# An antibody Fv against a Cytophagales glyoxalase

The starting design is an antibody Fv that sits on a mostly helical, arginine-rich surface of a glyoxalase from Cytophagales. All structures and binding effects here are computed rather than measured, and may be mistaken.

Target sequence: MNNESRQMPDRPVVDTRPTAVSVAEQFQNQTLRPVLKLLDAGLMTYWLHHLPKRKTPFERFTKPEKLAHIERAIRDDTKLRLTLVGMVLGQFTPEEWAIFTANESELTRRLLTLLIQRLQSHIDT

Starting design: VH: QITLKESGPTLVKPTQTLTLTCTVSGFSLTSYDVHWIRQPPGKALEWLGVILLEGKQNYNAAFMSRLTITKDNSKNQVVLTMNNMDPVDTATYYCARLEIRLGAFDYWGQGTLVTVSS VL: DIQMTQSPSSLSASVGDRVTITCKASQDIVFFLAWYQQKPGKAPKLLIYDADNRHTGVPDRFSGSGYGTDFTFTISSLQPEDIATYFCQQSSNKPWTFGQGTKLEIK

In silico complex, binder last:
């Protein structure tokens, strides 16, 4: 029985520069961007699921309101932030985990920026 | 030029309601949140609350029973109302603009000292 | 509420000295921390955001670092105009909270 269905999904190719200046930039381009692209629909689905019920639903917000709400939520909603980060980290190989933990502060900063940008890219395109 | 200016009474008696108006210029209230923050004399700043771009009110729980923040985008005004003032509410009251990408207040009003006494 | 505890409460230093102030959060705030300068009778001025980024126009003698709960603010070479109170502010969880401040004086 072939058990290859348990392998990590192939990641989409992302057009980035061929060489990074730093370990963090290299990891961003070779791991974070492809993983975020792979998870794109899932991240957006969880965002919509996470939204609190309210009289004015998120889809009726103006574009500036939607963009601000995404950025605000990633910054000050710990459950949302940890869940989205966990979805990304869950895709890492053991080697990628080693790089991430050795550079956690910088790579978390880059990851949160990219998460915000990824969600915002879905707004009123 | 980005500016914020607090206006309203500087002396309030205990139990009265305080109303302060923040008038902004150089940016739109449809693009930036403006928060209310106060500083009791010689003490740390205290975040009071905000009315968000989409109209939701987020208040510090310590004040939420007495606090209302409203805004009028067309008049460039954000209004703080605080009921049942007490001498411990004596403070300098600031309005400040949040730059959300920085997670920080990049422009502040000059502040207005409100004294609560008989 | 997240409590922000600064050390020291006050300090005196000479012009040219390296000055270090710390800020400790009662729970993890990742890097969502800002540093402000406040001169007597004036509104706060933003110096550092997201723990280690200088705001526009802030001299490079001011710097910040930290991640999680422990944060440091440094003035590499103290200047006379740096006399002020310095305080941190977290923006990770509402209500946003401020440190009690560190009063900096020249010897």
């Amino acid at each position: 029985m072939n058990n290859e269905s348990r392998q990590m999904p192939d990641r989409p190719v992302v057009d980035t520069r061929p060489t990074a200046v730093s370990v963090a930039e290299q990891f961003q381009n070779q791991t974070l961007r492809p993983v975020l692209k792979l998870l794109d629909a899932g991240l957006m689905t969880y965002w919509l699921h996470h939204l609190p019920k309210r009289k004015t639903p998120f889809e009726r917000f103006t574009k500036p309101e939607k963009l601000a709400h995404i950025e605000r939520a990633i910054r000050d909603d710990t459950k949302l932030r940890l869940t989205l980060v966990g979805m990304v980290l869950g895709q890492f190989t053991p080697e990628e985990w080693a790089i991430f933990t050795a550079n956690e502060s910088e790579l978390t900063r880059r990851l949160l920026t990219l998460l915000i940008q990824r969600l915002q890219s879905h707004i009123d395109t | 030029q980005i500016t914020l200016k607090e206006s309203g009474p500087t002396l309030v008696k205990p139990t009265q309601t305080l109303t302060l108006t923040c008038t902004v210029s150089g940016f739109s209230l449809t693009s930036y949140d403006v928060h209310w923050i106060r500083q009791p004399p010689g003490k740390a700043l205290e975040w009071l609350g905000v009315i968000l771009l989409e109209g939701k009110q987020n208040y510090n729980a310590a004040f939420m029973s007495r606090l209302t923040i409203t805004k009028d985008n067309s008049k460039n005004q954000v209004v703080l109302t605080m009921n049942n003032m007490d001498p411990v509410d004596t403070a300098t009251y600031y309005c400040a603009r949040l730059e959300i990408r920085l997670g920080a207040f990049d422009y502040w009003g000059q502040g207005t000292l409100v004294t609560v006494s008989s | 509420d997240i409590q922000m505890t600064q050390s020291p409460s006050s300090l005196s230093a000479s012009v040219g000295d390296r000055v270090t102030i710390t800020c400790k959060a009662s729970q993890d705030i990742v890097f969502f921390l800002a540093w402000y300068q406040q001169k007597p009778g004036k509104a706060p001025k933003l110096l550092i955001y997201d723990a280690d980024n200088r705001h526009t126009g802030v001299p490079d003698r001011f710097s910040g670092s930290g991640y999680g709960t422990d944060f440091t603010f440094t003035i590499s070479s103290l200047q006379p105009e740096d006399i002020a109170t310095y305080f941190c502010q977290q923006s990770s969880n509402k209500p946003w909270t401020f440190g009690q401040g560190t009063k900096l004086e020249i010897k």

Numbering runs sequentially along each chain, without an antibody numbering scheme.

Heavy-chain Asp33 and Glu54 form salt bridges with target Arg72, while heavy-chain Leu52 and Ile100 pack against it. Light-chain Asp50, Asp52 and Lys94 pair with target Arg75, Arg109 and Asp76, respectively. Light-chain Phe31 and Tyr67 lie along the target helix that carries Thr108. Each new design is made from the best so far, called the working design.

## The two CDR3 loops

The first design combines heavy-chain Leu102Gln with light-chain Asn93Asp, and its predicted interface is likely better than that of the start. In CDR-H3, Leu102 only grazes target Arg75, whereas Gln102 makes a backbone hydrogen bond to it. In CDR-L3, residue 93 stays at the fringe of target Asp76 and Thr78. The new bond may help, as may extra negative charge near a basic surface, but neither mutation can take the credit alone. Both enter the working design.

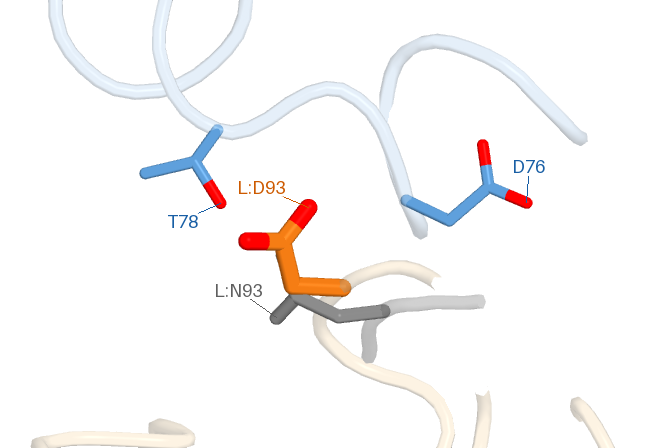
Light-chain Asn93Asp near target Asp76 and Thr78, with the old side chain gray, the new one orange and target residues blue. In every panel, a dashed line is a polar contact in that particular model; only those that persist from model to model count as bonds in the text.

## CDR-H2 and CDR-L1

Heavy-chain Leu52Ile registers as possibly neutral for predicted affinity. Either isomer packs against target Arg72 from CDR-H2, so the position of the branch seems to matter little. Leu52 stays.

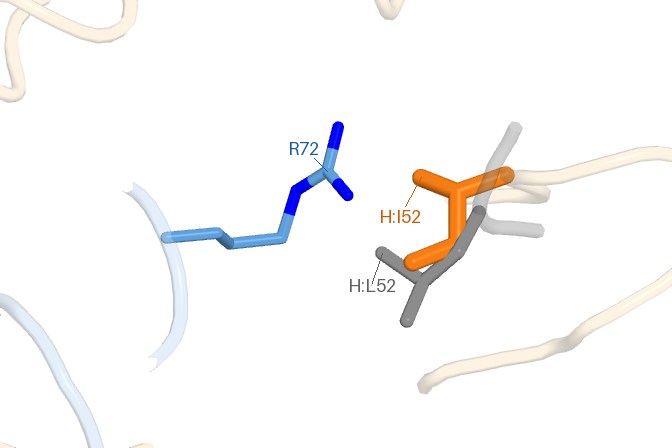
Heavy-chain Leu52Ile beside target Arg72.

In this binder, light-chain Phe31Met with light-chain Asp93Ala is predicted to leave binding about the same. In CDR-L1, methionine keeps the ring's contacts with target Arg109 and Leu112 but gives up Thr108. Alanine still brushes target Asp76 and no longer reaches Thr78. A flexible hydrophobic side chain can apparently stand in for the ring, although the two mutations could offset each other. Neither is kept.

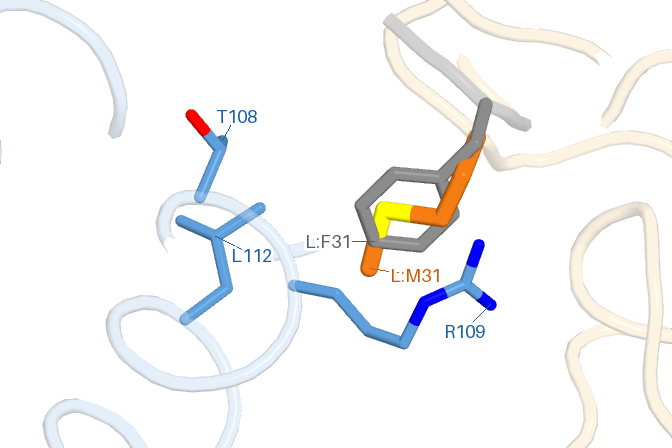
Light-chain Phe31Met beside target Thr108, Arg109 and Leu112.

## Heavy-chain loops facing target Arg75 and Arg54

With heavy-chain Arg101Tyr, the predicted interface is likely far worse than that of the working design. Arg101, in CDR-H3, makes a backbone hydrogen bond to target Arg75. The tyrosine variant cannot be placed reliably on the target, so its contacts are unknown. A broad, rigid ring may fit poorly at this point in the loop. Arg101 stays.

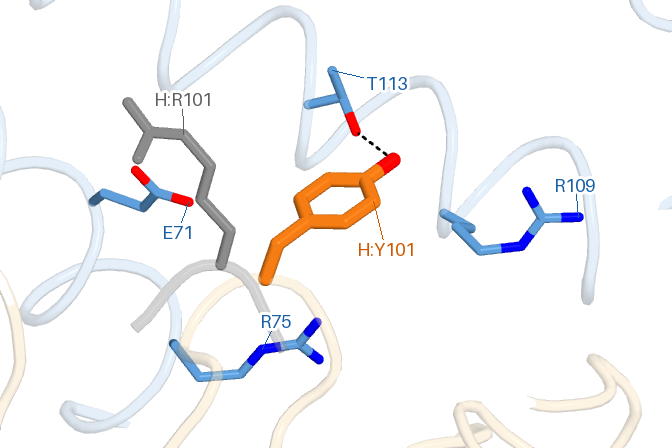
Heavy-chain Arg101Tyr with target Glu71, Arg75, Arg109 and Thr113.

Heavy-chain Lys56Leu is flagged for a large gain in predicted affinity. Lysine at this CDR-H2 position puts a positive charge close to target Arg54, whereas leucine packs against that residue. The likely explanation is relief of repulsion together with new nonpolar contact, since an arginine offers a hydrocarbon stem as well as a charged tip. Leu56 joins the working design.

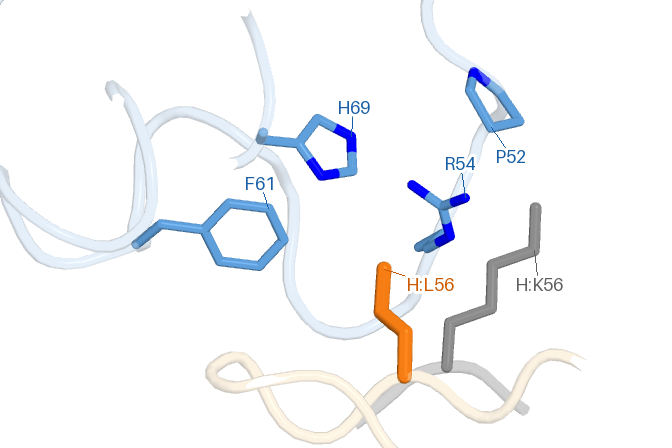
Heavy-chain Lys56Leu with target Pro52, Arg54, Phe61 and His69.

The reversion heavy-chain Gln102Leu is not expected to alter binding appreciably. Leucine now makes the same backbone hydrogen bond to target Arg75 as glutamine, although neighboring heavy-chain Arg101 loses its own. The bond at position 102 therefore does not seem to require glutamine. The working design keeps Gln102.

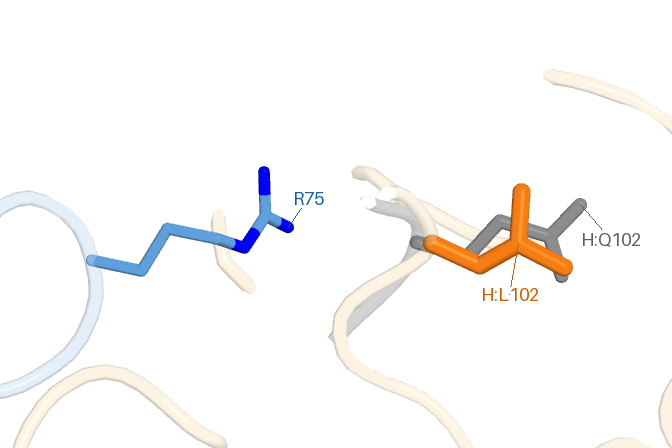
Heavy-chain Gln102Leu beside target Arg75.

## Salt bridges to target Asp76 and Arg72

For light-chain Lys94Arg, the modelled interface is likely on a par with that of the working design. Arginine preserves the salt bridge from CDR-L3 to target Asp76 and adds some packing against it. The positive charge, which both residues supply, is probably what counts. Lys94 stays.

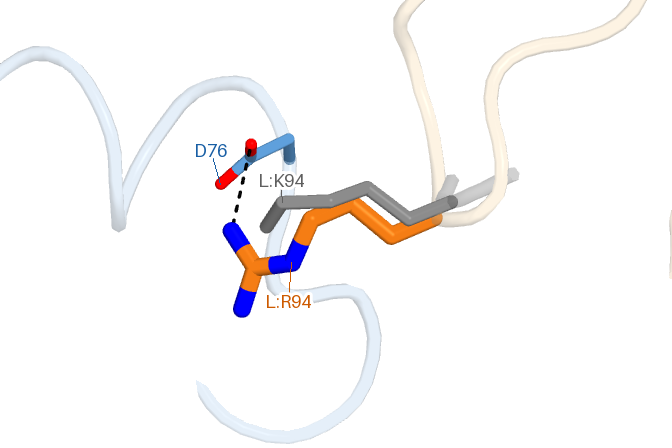
Light-chain Lys94Arg beside target Asp76.

Heavy-chain Asp33Asn is flagged for a loss of predicted affinity. The CDR-H1 aspartate forms a salt bridge with target Arg72, which the neutral asparagine hardly contacts. CDR-H2 also rearranges: heavy-chain Glu54 leaves target Phe61, Glu65 and His69 for a backbone hydrogen bond to target Thr56, and heavy-chain Leu53 takes over the packing on Phe61 and Glu65. Because aspartate and asparagine are so close in size, the missing charge is the probable cause. Asp33 is retained.

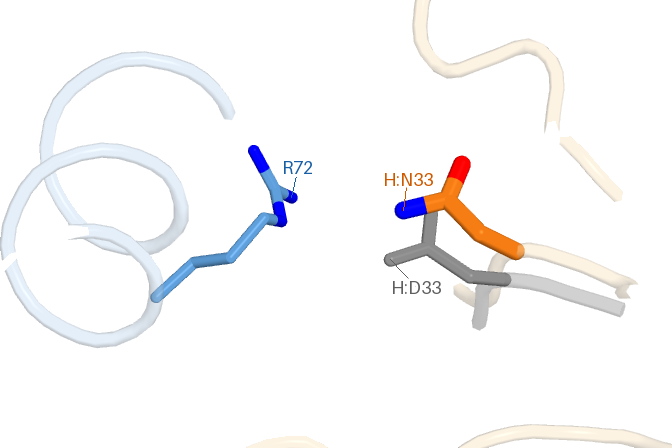
Heavy-chain Asp33Asn beside target Arg72.

## CDR-L3 and the target stretch from Asp76 to Arg81

In this binder, light-chain Trp96Phe is predicted to boost binding. Tryptophan makes only glancing contact with target Asp76, while phenylalanine packs against it. Light-chain Ser92 now bonds to target Arg81 through a backbone hydrogen bond, and heavy-chain Leu53 gains packing on target Glu65 and Ala68. The smaller ring may let the whole Fv settle more closely. Phe96 is carried forward.

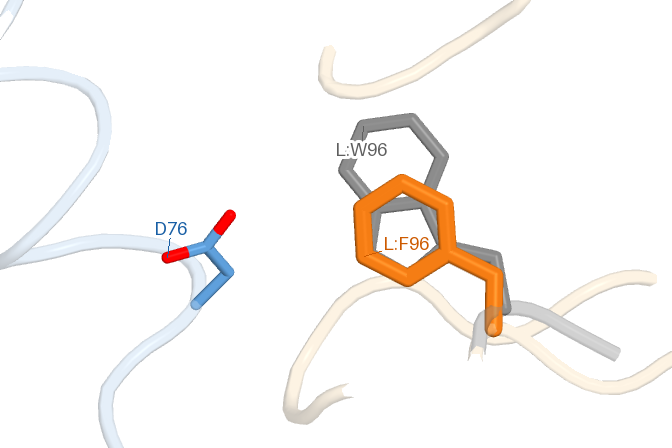
Light-chain Trp96Phe beside target Asp76.

Light-chain Asp93Tyr gives a computed interface that is likely far worse than the working design's. Asp93 by now hydrogen-bonds to target Thr78, and tyrosine replaces that bond with packing. The contacts just gained by heavy-chain Leu53 disappear, and light-chain Ser92 returns to its earlier kind of bond with target Arg81. Since alanine is tolerated here in an earlier double mutant, bulk is a likelier cause than lost charge alone. Asp93 stays.

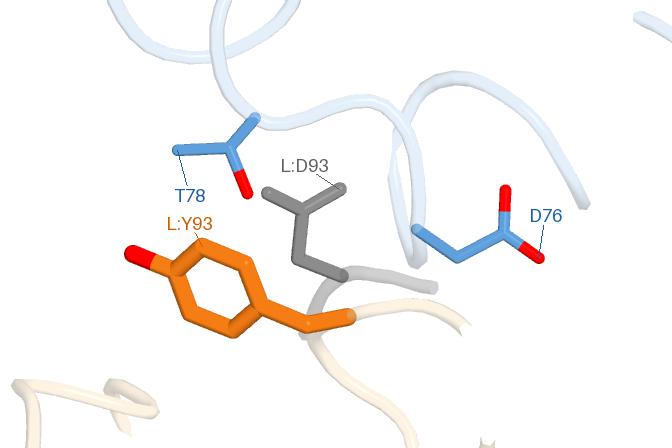
Light-chain Asp93Tyr near target Asp76 and Thr78.

For light-chain Ser92Tyr, the prediction signals a large loss of affinity. Both residues make backbone hydrogen bonds to target Thr78 and Arg81, so the local contacts do not explain it. Farther away, heavy-chain Leu53 moves from target Glu65 and Ala68 to Arg72, heavy-chain Leu52 loses Arg72, and heavy-chain Ile100 gains packing on target Arg75. The large ring may shift how the Fv sits. Ser92 is retained.

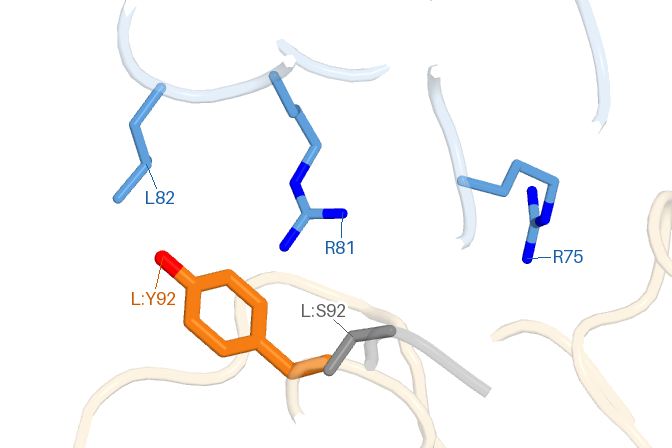
Light-chain Ser92Tyr with target Arg75, Arg81 and Leu82.

## Around target Glu71, Arg75 and Asp76

Together, heavy-chain Arg101Asn and light-chain Asn53His are expected to leave binding essentially unchanged. In the working design, Arg101 now has a salt bridge to target Glu71. Asparagine gives this up but keeps the backbone hydrogen bond to target Arg75. In CDR-L2, residue 53 only skims target Arg109 in either form. Neither mutation is adopted.

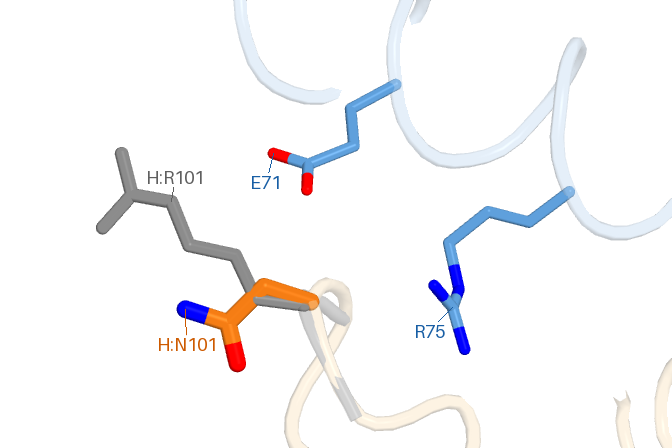
Heavy-chain Arg101Asn near target Glu71 and Arg75.

With heavy-chain Arg101Ser alone, the predicted interface is likely equal to that of the working design. Again the salt bridge to target Glu71 goes and the backbone bond to Arg75 remains. The bridge seems to add little, perhaps because pairing the charges barely repays the cost of removing their water. Arg101 stays.

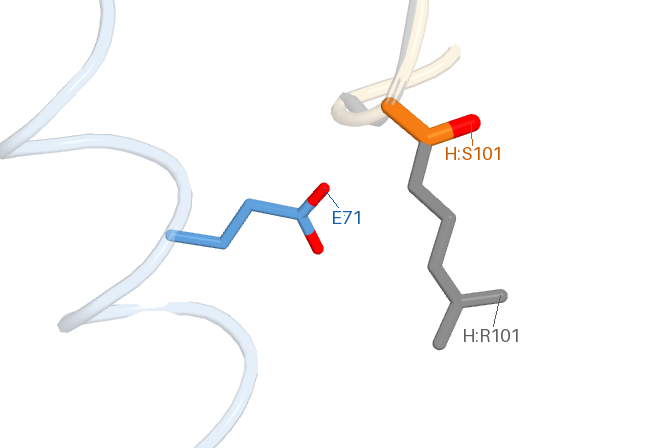
Heavy-chain Arg101Ser beside target Glu71.

Heavy-chain Arg101Gly combined with light-chain Phe32Arg is flagged for a steep fall in predicted affinity. In the working design, Arg101 engages target Glu71 and Arg75, and Phe32 in CDR-L1 lies against target Arg75, Arg81 and Leu112. The variant has no dependable modelled placement. An arginine beside two target arginines could be repelled, and glycine could loosen CDR-H3, but the effects cannot be separated. Both mutations are dropped.

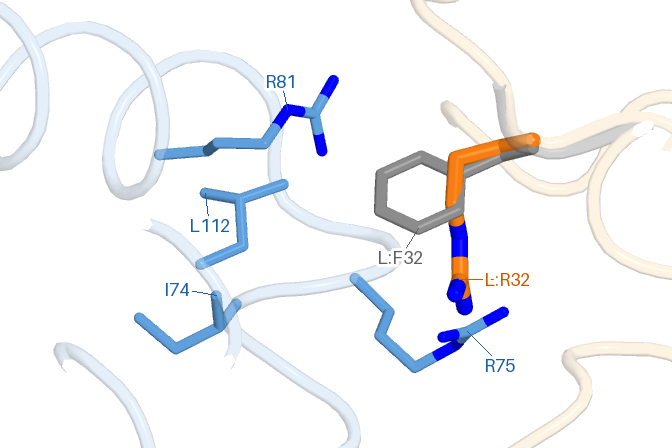
Light-chain Phe32Arg, laid onto the earlier design's pose, with target Ile74, Arg75, Arg81 and Leu112.

In this binder, heavy-chain Ile100Arg makes little difference to computed binding. Arginine keeps the CDR-H3 packing on target Ala68, Glu71 and Arg72 and the backbone bond to Arg75. It adds a salt bridge to Glu71 but brings positive charge near Arg72, and heavy-chain Leu53 loses its packing on target Glu65 and Ala68. These gains and costs plausibly cancel. Ile100 stays.

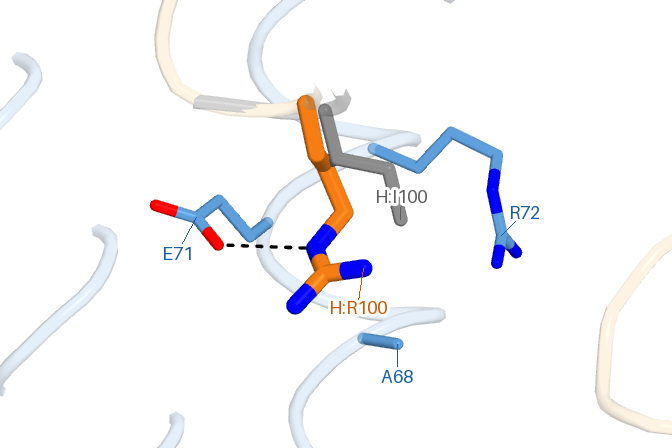
Heavy-chain Ile100Arg with target Ala68, Glu71 and Arg72.

For light-chain Phe96Leu, the predicted interface likely matches that of the working design. Leucine loses the packing on target Asp76 and has no persistent target contact. This suggests that the benefit of Trp96Phe comes more from removing the bulky tryptophan than from touching Asp76. Phe96 is retained.

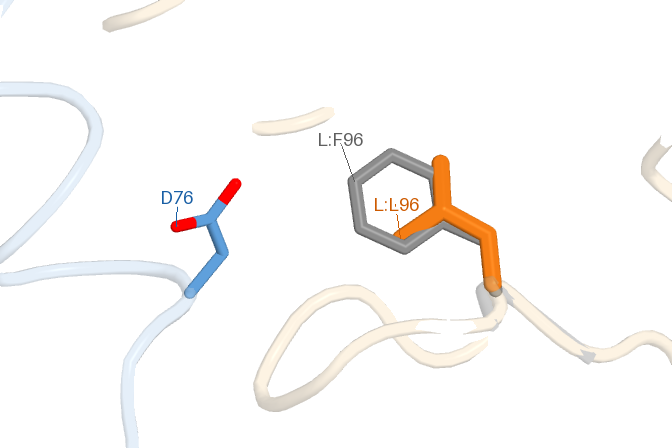
Light-chain Phe96Leu near target Asp76.

## The whole interface

The best design overall carries heavy-chain Lys56Leu and Leu102Gln with light-chain Asn93Asp and Trp96Phe. It is predicted to bind far better than the start, and its interface is modelled with confidence.

Final design: VH: QITLKESGPTLVKPTQTLTLTCTVSGFSLTSYDVHWIRQPPGKALEWLGVILLEGLQNYNAAFMSRLTITKDNSKNQVVLTMNNMDPVDTATYYCARLEIRQGAFDYWGQGTLVTVSS VL: DIQMTQSPSSLSASVGDRVTITCKASQDIVFFLAWYQQKPGKAPKLLIYDADNRHTGVPDRFSGSGYGTDFTFTISSLQPEDIATYFCQQSSDKPFTFGQGTKLEIK

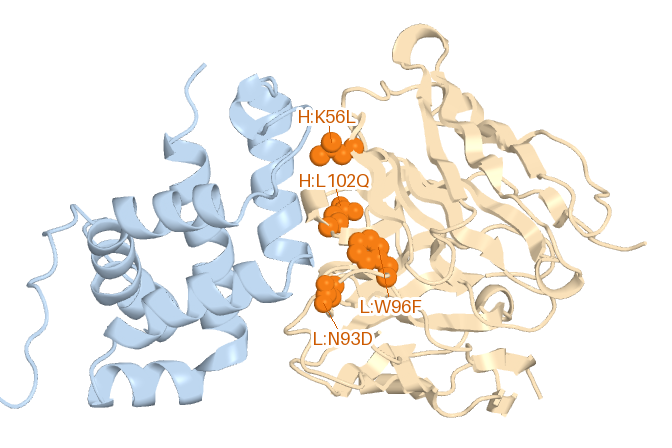
The final complex, with the target pale blue, the binder pale orange and side chains that differ from the start as orange spheres.

The predictions favor a binder that meets this target's arginines with acidic or nonpolar side chains. Target Arg72 calls for an acid at heavy-chain 33 and accepts leucine or isoleucine at heavy-chain 52. Beside target Arg54, heavy-chain 56 does much better as leucine than as lysine. Target Asp76 pairs with either lysine or arginine at light-chain 94, while light-chain 96 favors a hydrophobic residue smaller than tryptophan.

Heavy-chain 100 to 102 hold target Arg75 through backbone hydrogen bonds and tolerate several side chains. Heavy-chain Leu53 and Glu54 and light-chain Phe31, Phe32, Asp50, Asp52 and Tyr67 supply further modelled packing and salt bridges, though none is varied on its own.

The predictions argue against tyrosine at heavy-chain 101 or light-chain 92 or 93, against neutralizing heavy-chain Asp33, and against combining glycine at heavy-chain 101 with arginine at light-chain 32.